Scientist: How does a binder hold a site that offers mostly charged side chains and exposed loop backbone, with only small nonpolar patches? The target is 5-carboxymethyl-2-hydroxymuconate Delta-isomerase from Alphaproteobacteria, and the binder is a helical minibinder of 92 residues.

Target sequence: MAHAIVEYSENIENIINLQDLIDKIHQCCLETGVFPAQGMRTRGVKRELFRVGNVNEEAFFVHIQIKMGPGRKENEKQRAMEEIFSVLELETENLRKKAPVALSIEVNELPEKLRINNNNLRDFNSIS

Starting binder: HVDREYLESLLEQLNRTRDIGEASRLARAALRELRPYVERRKRRRGGNFSRREERILRRFERLQEAIERMEEDGQDATDQIIYALTTIIKLL

Computed backbone of the complex, before any changes:
Amino acid sequence: MAHAIVEYSENIENIINLQDLIDKIHQCCLETGVFPAQGMRTRGVKRELFRVGNVNEEAFFVHIQIKMGPGRKENEKQRAMEEIFSVLELETENLRKKAPVALSIEVNELPEKLRINNNNLRDFNSIS
Amino acid sequence: HVDREYLESLLEQLNRTRDIGEASRLARAALRELRPYVERRKRRRGGNFSRREERILRRFERLQEAIERMEEDGQDATDQIIYALTTIIKLL
Repeated sequence: MAHAIVEYSENIENIINLQDLIDKIHQCCLETGVFPAQGMRTRGVKRELFRVGNVNEEAFFVHIQIKMGPGRKENEKQRAMEEIFSVLELETENLRKKAPVALSIEVNELPEKLRINNNNLRDFNSIS
Repeated sequence: HVDREYLESLLEQLNRTRDIGEASRLARAALRELRPYVERRKRRRGGNFSRREERILRRFERLQEAIERMEEDGQDATDQIIYALTTIIKLL
């Protein structure tokens, strides 16, 4: 199993199509080849209460937390992280030219044993 | 030339299997079918690939990486293999 959690400041939703961002991040995760396609869950988390840095202007943030099963090589995780972050950079490029924006990503490995995963998505695959 | 129907048959079997050994053998068979196509394109093009070709080459790399994870580390990468192969078949 793998999770991509896209945490964002509420004020960004009137500027960026967030579902479109989620879809693009999800697609990128699949294309990295690091995560199980049917085990990938990508979602947004809105933050109504936040503060960013020490600036006088209205500021924005987006943080991506990747949670994945253990066993991937460090260089594979590094490459996947960089590819996913590049999507975020691209999708916020116009906003970043005119406003203070903090972007970040992190990758965390889930415990080997203290996790449960059960899904049937592969039973619904079709060849098309 | 690549046998698309053969690849689709392998993909169907990959979707059904829950055995890592069988998944690895199926993935290796797909790799064997695709390798001449990929190697010909890489050698002859000198780096001037179309967008479609670039996507196929990238997915082939992901397929190889996934197979290595299963064979070297015993890690189940069946879903990664299915995604890579599905994408390649759509692009052929």

Colleague: It has to repay the cost of taking water away from polar groups, by pairing charges and placing hydrogen bonds accurately. However plausible they seem, all the structures and binding effects here are computed, not measured.

Scientist: What does L11A do, in the binder's first helix?

Colleague: Predicted affinity is much higher, and this design becomes the current lead. L11 rests against target I127, which alanine only grazes. Binder N15 now packs against I127 and hydrogen-bonds to the backbone of target R122, while binder R62 gains contact with target R79. Removing bulk may let the helix settle more closely.

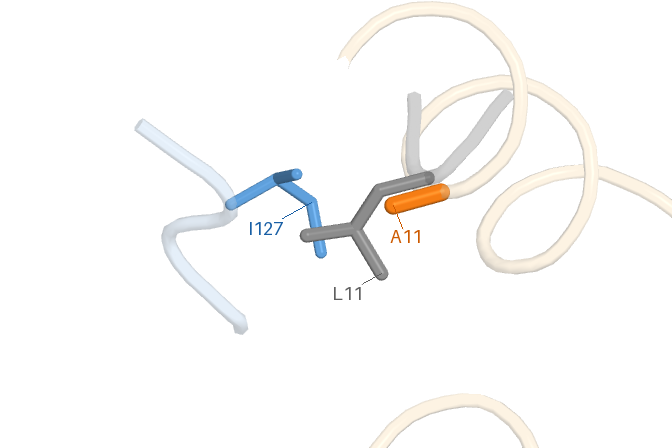
L11A beside target I127, with the old side chain gray, the new one orange and the target blue. These views use one predicted model apiece and draw its polar contacts as dashes; the discussion ignores those that don't recur across predictions.

Scientist: With A11 carried forward, what about L14E in the same helix?

Colleague: Predicted affinity is essentially unchanged, so L14 stays. Its backbone hydrogen bond to target R122 disappears, and glutamate finds no lasting partner. Other polar contacts are lost too, but a new salt bridge between binder R55 and target E31 may compensate.

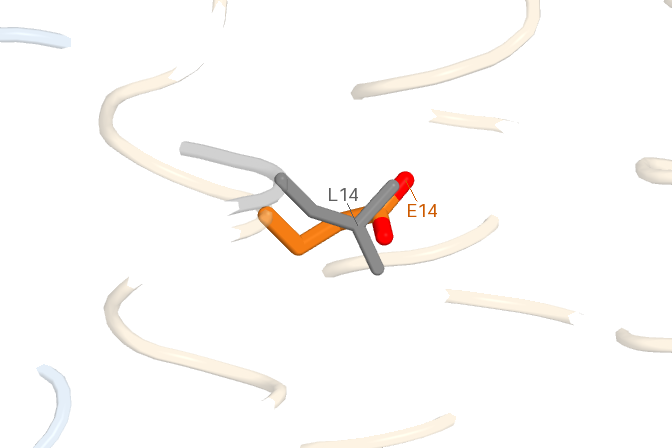
L14E, with no target residue near enough to draw.

Scientist: And I82R, in the fourth helix?

Colleague: That design is predicted to bind far more weakly than the current lead. I82 lies against target R122, whereas the variant cannot be placed reliably on the target. A likely cause is that a compact nonpolar neighbor of R122 becomes a longer one with a repelling positive charge.

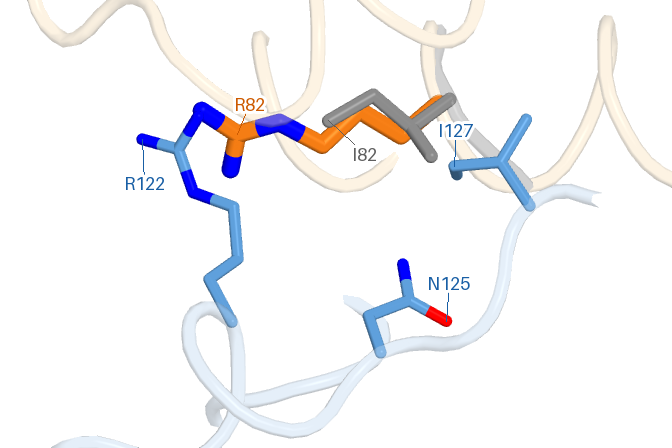
I82R laid onto the earlier design's pose, with target R122, N125 and I127.

Scientist: How does T78Q fare, a turn earlier?

Colleague: Predicted affinity decreases sharply. T78 also packs against target R122, and glutamine leaves no dependable binding arrangement to inspect. I infer that short, branched threonine fits a space that cannot take a longer side chain.

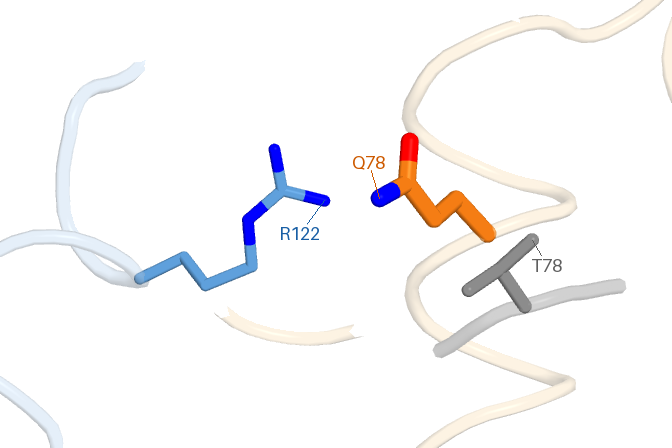
T78Q next to target R122.

Scientist: What happens with R69Y, in the third helix?

Colleague: Predicted affinity increases, making this the current lead. R69 forms a salt bridge with target E76 but presses against the like-charged target R72. Tyrosine gives up the bridge, lies against target G71 and R72, and hydrogen-bonds to the backbone of target P70. A neutral ring with a hydroxyl plausibly suits this loop by covering it without repulsion. Nearby, binder E68 replaces E72 as the partner of target K73, while binder Q75 and Q80 lose some contact.

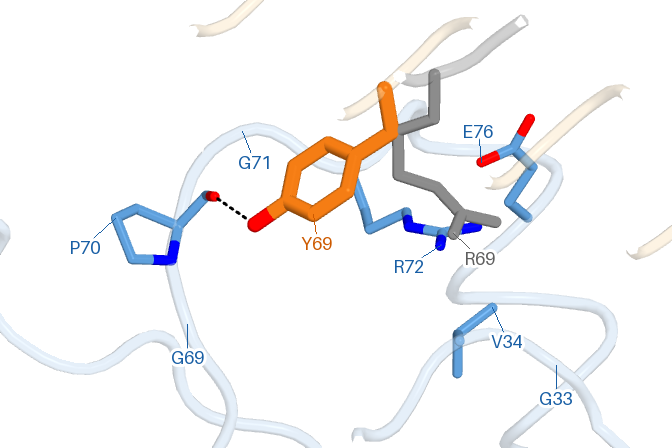
R69Y among target residues including P70, G71, R72 and E76.

Scientist: Keeping A11 and Y69, what about D76F, in the loop before the fourth helix?

Colleague: It is strongly disfavored by the calculation. Binder D76 only brushes target R122, and the variant has no trustworthy placement, so the contacts do not explain so large an effect. Aspartate might support the loop's shape or provide useful negative charge near that arginine.

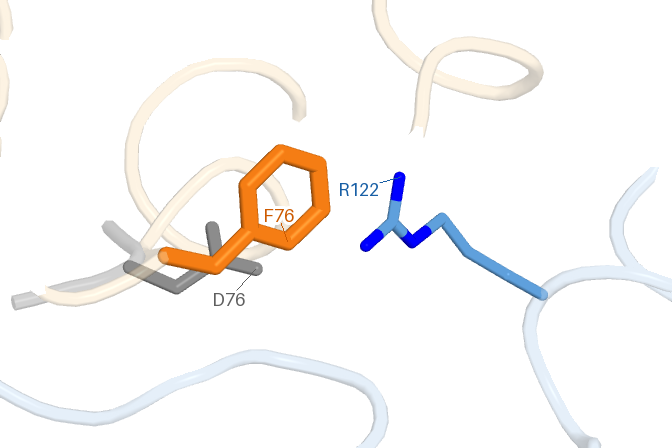
D76F superimposed on the earlier design's pose, with target R122.

Scientist: What does D79E do, in the fourth helix?

Colleague: Predicted affinity is much lower. Binder D79 fits against target P36 and Q38 while forming a salt bridge with target R122. With glutamate, the model settles on no convincing complex. Since the charge is the same, the extra methylene probably spoils a closely fitted geometry.

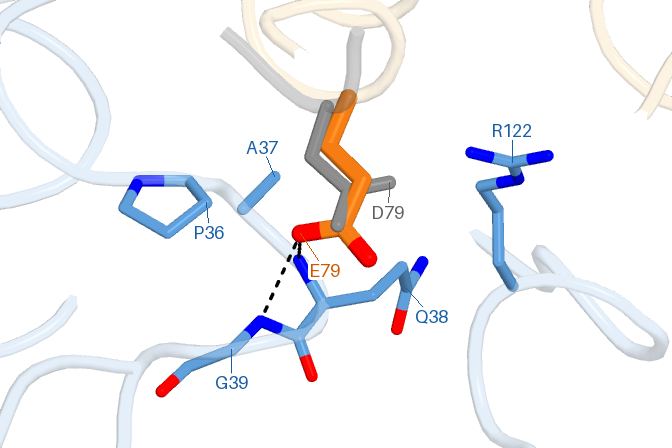
D79E with target P36, A37, Q38, G39 and R122.

Scientist: Back in the first helix, how does N15L compare?

Colleague: It is predicted to bind about as tightly, and N15 is retained. Asparagine hydrogen-bonds to the backbone of target R122 and to both backbone and side chain of target N125. Leucine instead packs along target R122, N125, S126 and I127. Broader packing appears to offset the lost hydrogen bonds.

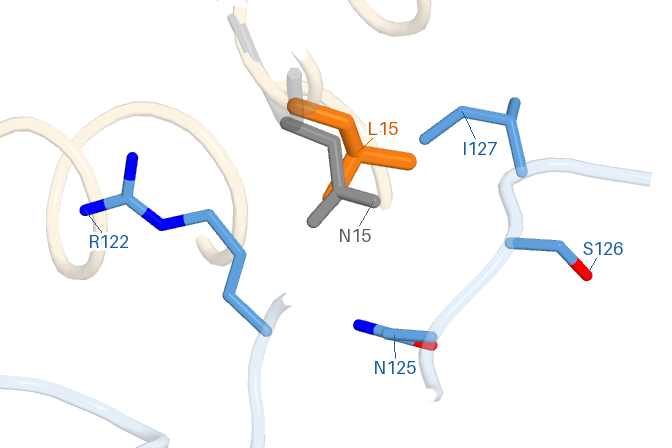
N15L alongside target R122, N125, S126 and I127.

Scientist: And R18H, in the loop after that helix?

Colleague: Predicted affinity holds roughly steady, so the current lead stands. R18 makes a salt bridge with target D123 and leans on target R122 despite their like charges. Histidine loses the bridge and hardly reaches R122. Shedding a repulsion along with an attraction may leave little net change.

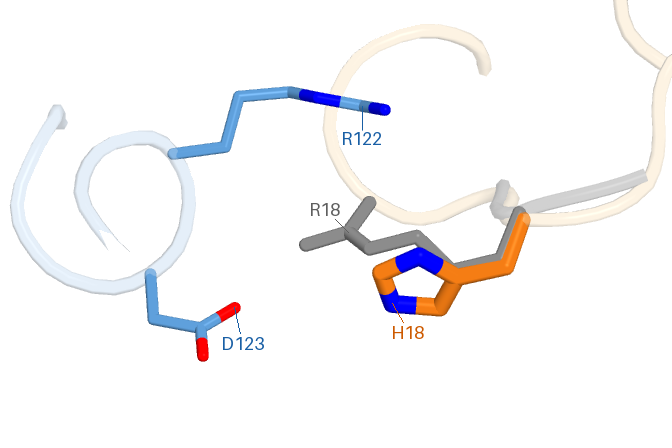
R18H near target R122 and D123.

Scientist: What about D73E, at the end of the third helix?

Colleague: This design is predicted to bind more tightly and becomes the current lead. Both side chains rest on target G71, and binder N15 even loses its bond to the backbone of target N125, so the contacts offer no clear explanation. Glutamate's greater preference for helices is one possibility.

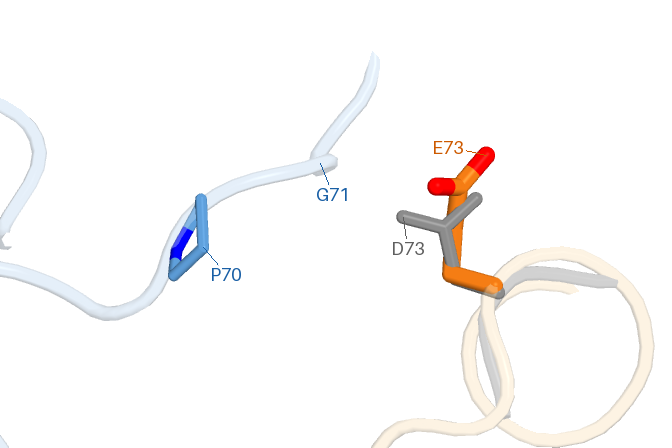
D73E beside target P70 and G71.

Scientist: With binder E73 also carried forward, what does E8K do in the first helix?

Colleague: The calculation shows no real preference, and E8 stays. Glutamate has no persistent target contact, and lysine merely skims target I127. Binder N15 regains its bond to the backbone of target N125. Position 8 seems too peripheral for charge reversal to matter.

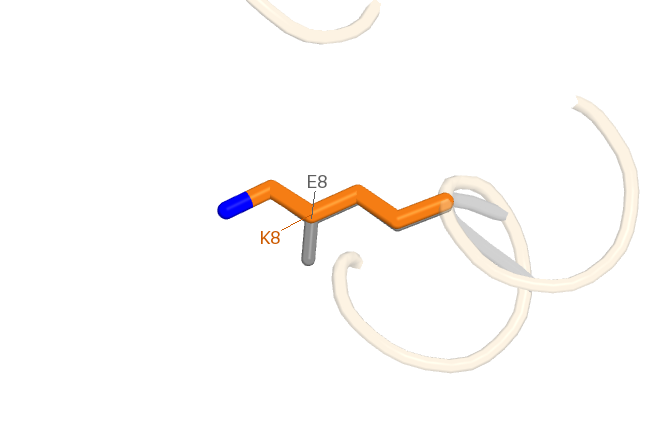
E8K, with no target residue within drawing distance.

Scientist: And E12L, one turn along?

Colleague: Predicted affinity is about the same, so the edit is not kept. Either residue packs against target I127. The methylenes of glutamate may already supply all the nonpolar surface this contact can use.

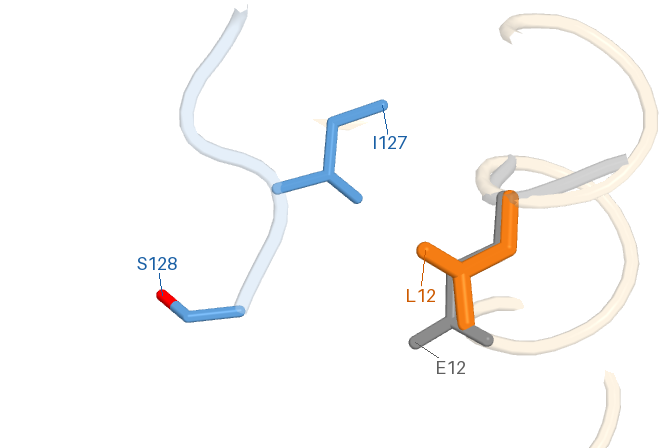
E12L with target I127 and S128.

Scientist: How does E65D fare, in the third helix?

Colleague: Predicted affinity decreases. E65 reaches target R79 for a salt bridge and packs against target E76, despite sharing its charge. The shorter aspartate loses both bridge and packing yet stays near E76, apparently keeping the cost without the benefit. New bonds from binder R62 to target E83 and the backbone of target T32 do not make up for it.

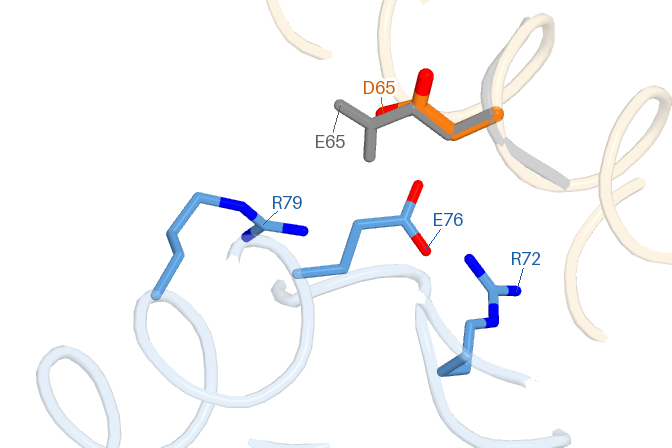
E65D among target R72, E76 and R79.

Scientist: What about E65H at the same position?

Colleague: It is predicted to bind much more weakly than the current lead. Histidine has no bridge to target R79 and scarcely meets target E76. Binder R62 rearranges as before, and binder E73 also loses contact with target G71. Together, these designs suggest that position 65 needs both the charge and the reach of glutamate.

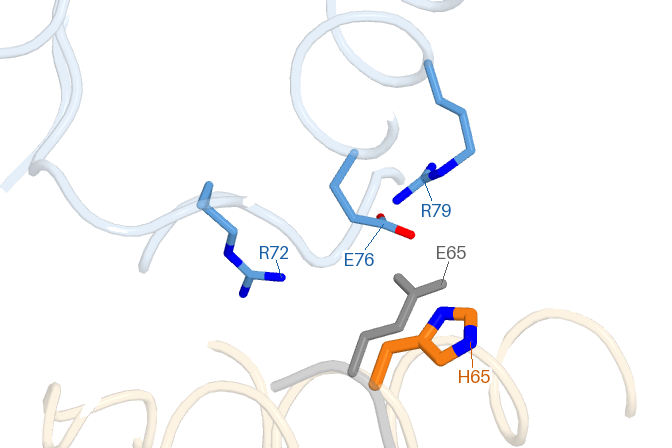
E65H with target R72, E76 and R79.

Scientist: What does Y83W do, in the fourth helix?

Colleague: Predicted affinity is lower. Tryptophan covers target L30, E31 and A37 as tyrosine does, but lacks its hydrogen bond to target Q27. Binder R59 also loses its hold on target E31. Either loss could matter, and the larger ring may be what displaces R59.

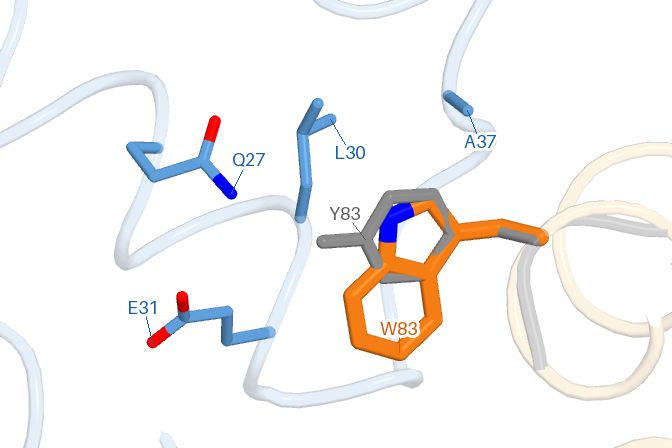
Y83W against target Q27, L30, E31 and A37.

Scientist: And R62F, in the third helix?

Colleague: The calculation disfavors it. R62 lies against target G33 and R79. Phenylalanine keeps those contacts, adds target T32 and removes a like-charge pairing, so its own contacts do not explain the result. Binder R58 now approaches target R79 while bridging to target E83, which may bring some repulsion back.

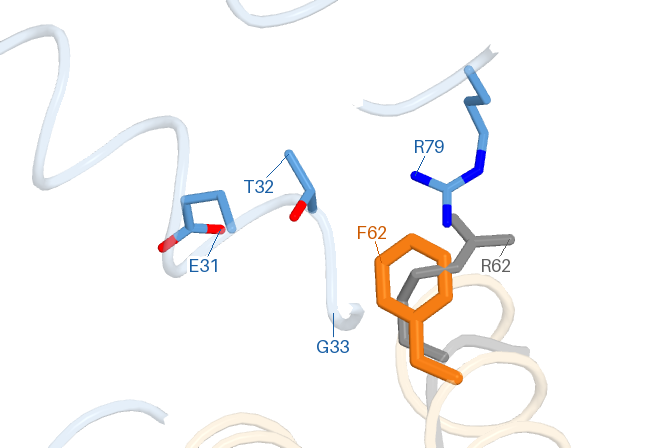
R62F near target E31, T32, G33 and R79.

Scientist: How about R59N, a turn earlier?

Colleague: That design is predicted to bind more weakly. R59 packs along target E31 and hydrogen-bonds to its backbone, while asparagine barely reaches it. Binder R55 and R58 form salt bridges with E31 instead, which suggests that charge pairing cannot replace the close fit of R59.

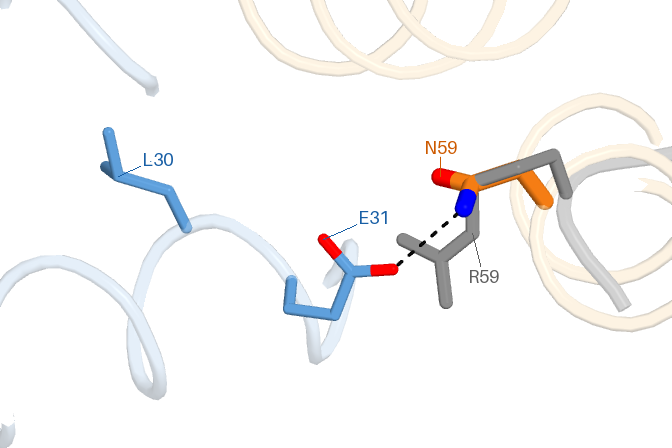
R59N beside target L30 and E31.

Scientist: Returning to the fourth helix, what does Y83F do?

Colleague: Predicted affinity hardly moves, and Y83 stays. Phenylalanine keeps the packing against target L30, E31 and A37 without bonding to target Q27. That bond therefore looks dispensable, and tryptophan's penalty more likely comes from its bulk and the disturbance of binder R59.

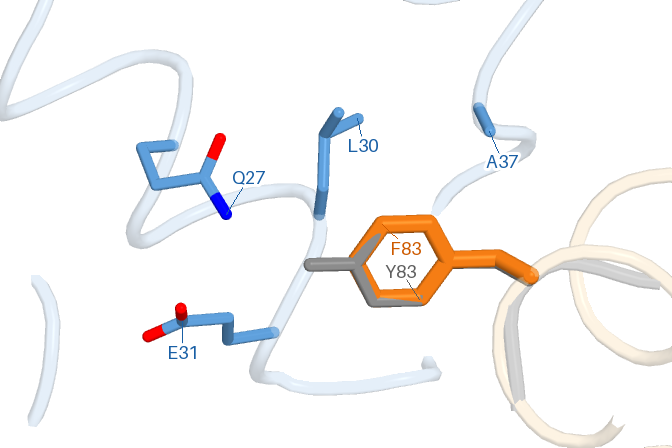
Y83F with target Q27, L30, E31 and A37.

Scientist: And R18G, in the loop after the first helix?

Colleague: Predicted affinity decreases. Glycine loses the contacts with target R122 and D123 altogether. Histidine is tolerated without the salt bridge, so that loss alone is an unlikely cause. Glycine may loosen the loop, or remove a residual contact that histidine preserves.

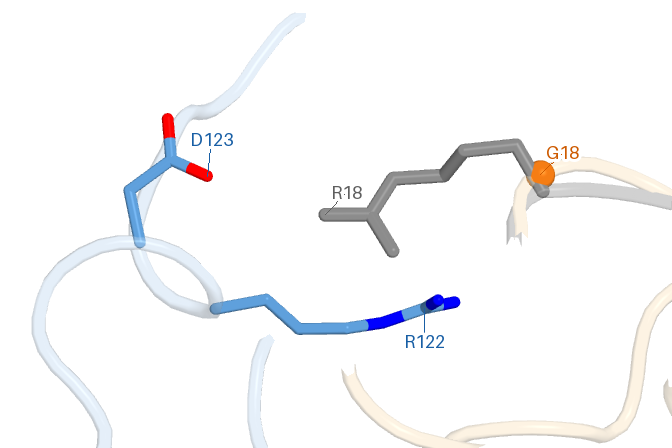
R18G near target R122 and D123.

Scientist: Which design ranks highest overall?

Colleague: The one combining L11A, R69Y and D73E. Its predicted affinity is much higher than that of the starting binder, and its interface is modelled with confidence.

Final binder: HVDREYLESLAEQLNRTRDIGEASRLARAALRELRPYVERRKRRRGGNFSRREERILRRFERLQEAIEYMEEEGQDATDQIIYALTTIIKLL

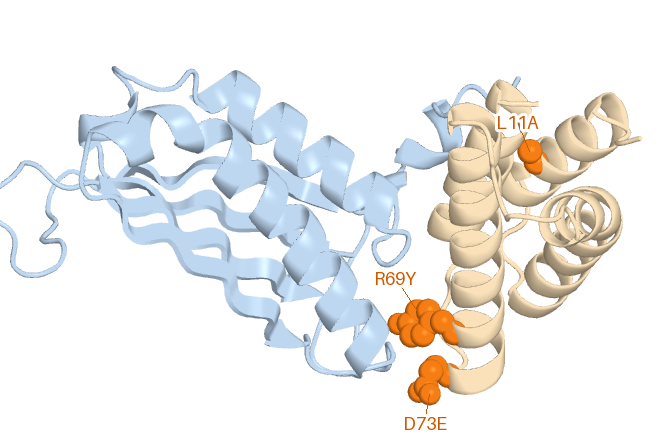
The final complex, with the target pale blue, the binder pale orange and the side chains that differ from the start as orange spheres.

Scientist: So what does this target want from a binder?

Colleague: The predictions favor a close fit around target R122, provided by compact T78, nonpolar I82 and short, acidic D79 on the binder's fourth helix, with D76 kept in the preceding loop. Binder position 83 favors a single aromatic ring over target L30, E31 and A37, with or without a hydroxyl.

On the binder's third helix, they favor arginines at 59 and 62, glutamate at 65 to reach target R79, tyrosine at 69 against the target loop from P70 to R72, and glutamate at 73. The first helix does better with a small residue at 11 and tolerates the edits at 8, 12, 14 and 15.

The predictions argue against longer side chains at binder positions 78 and 79, arginine at 82, phenylalanine at 62 or 76, tryptophan at 83, shorter side chains at 59 and 65, and glycine at 18. On this polar surface, they favor matching side-chain length as carefully as charge.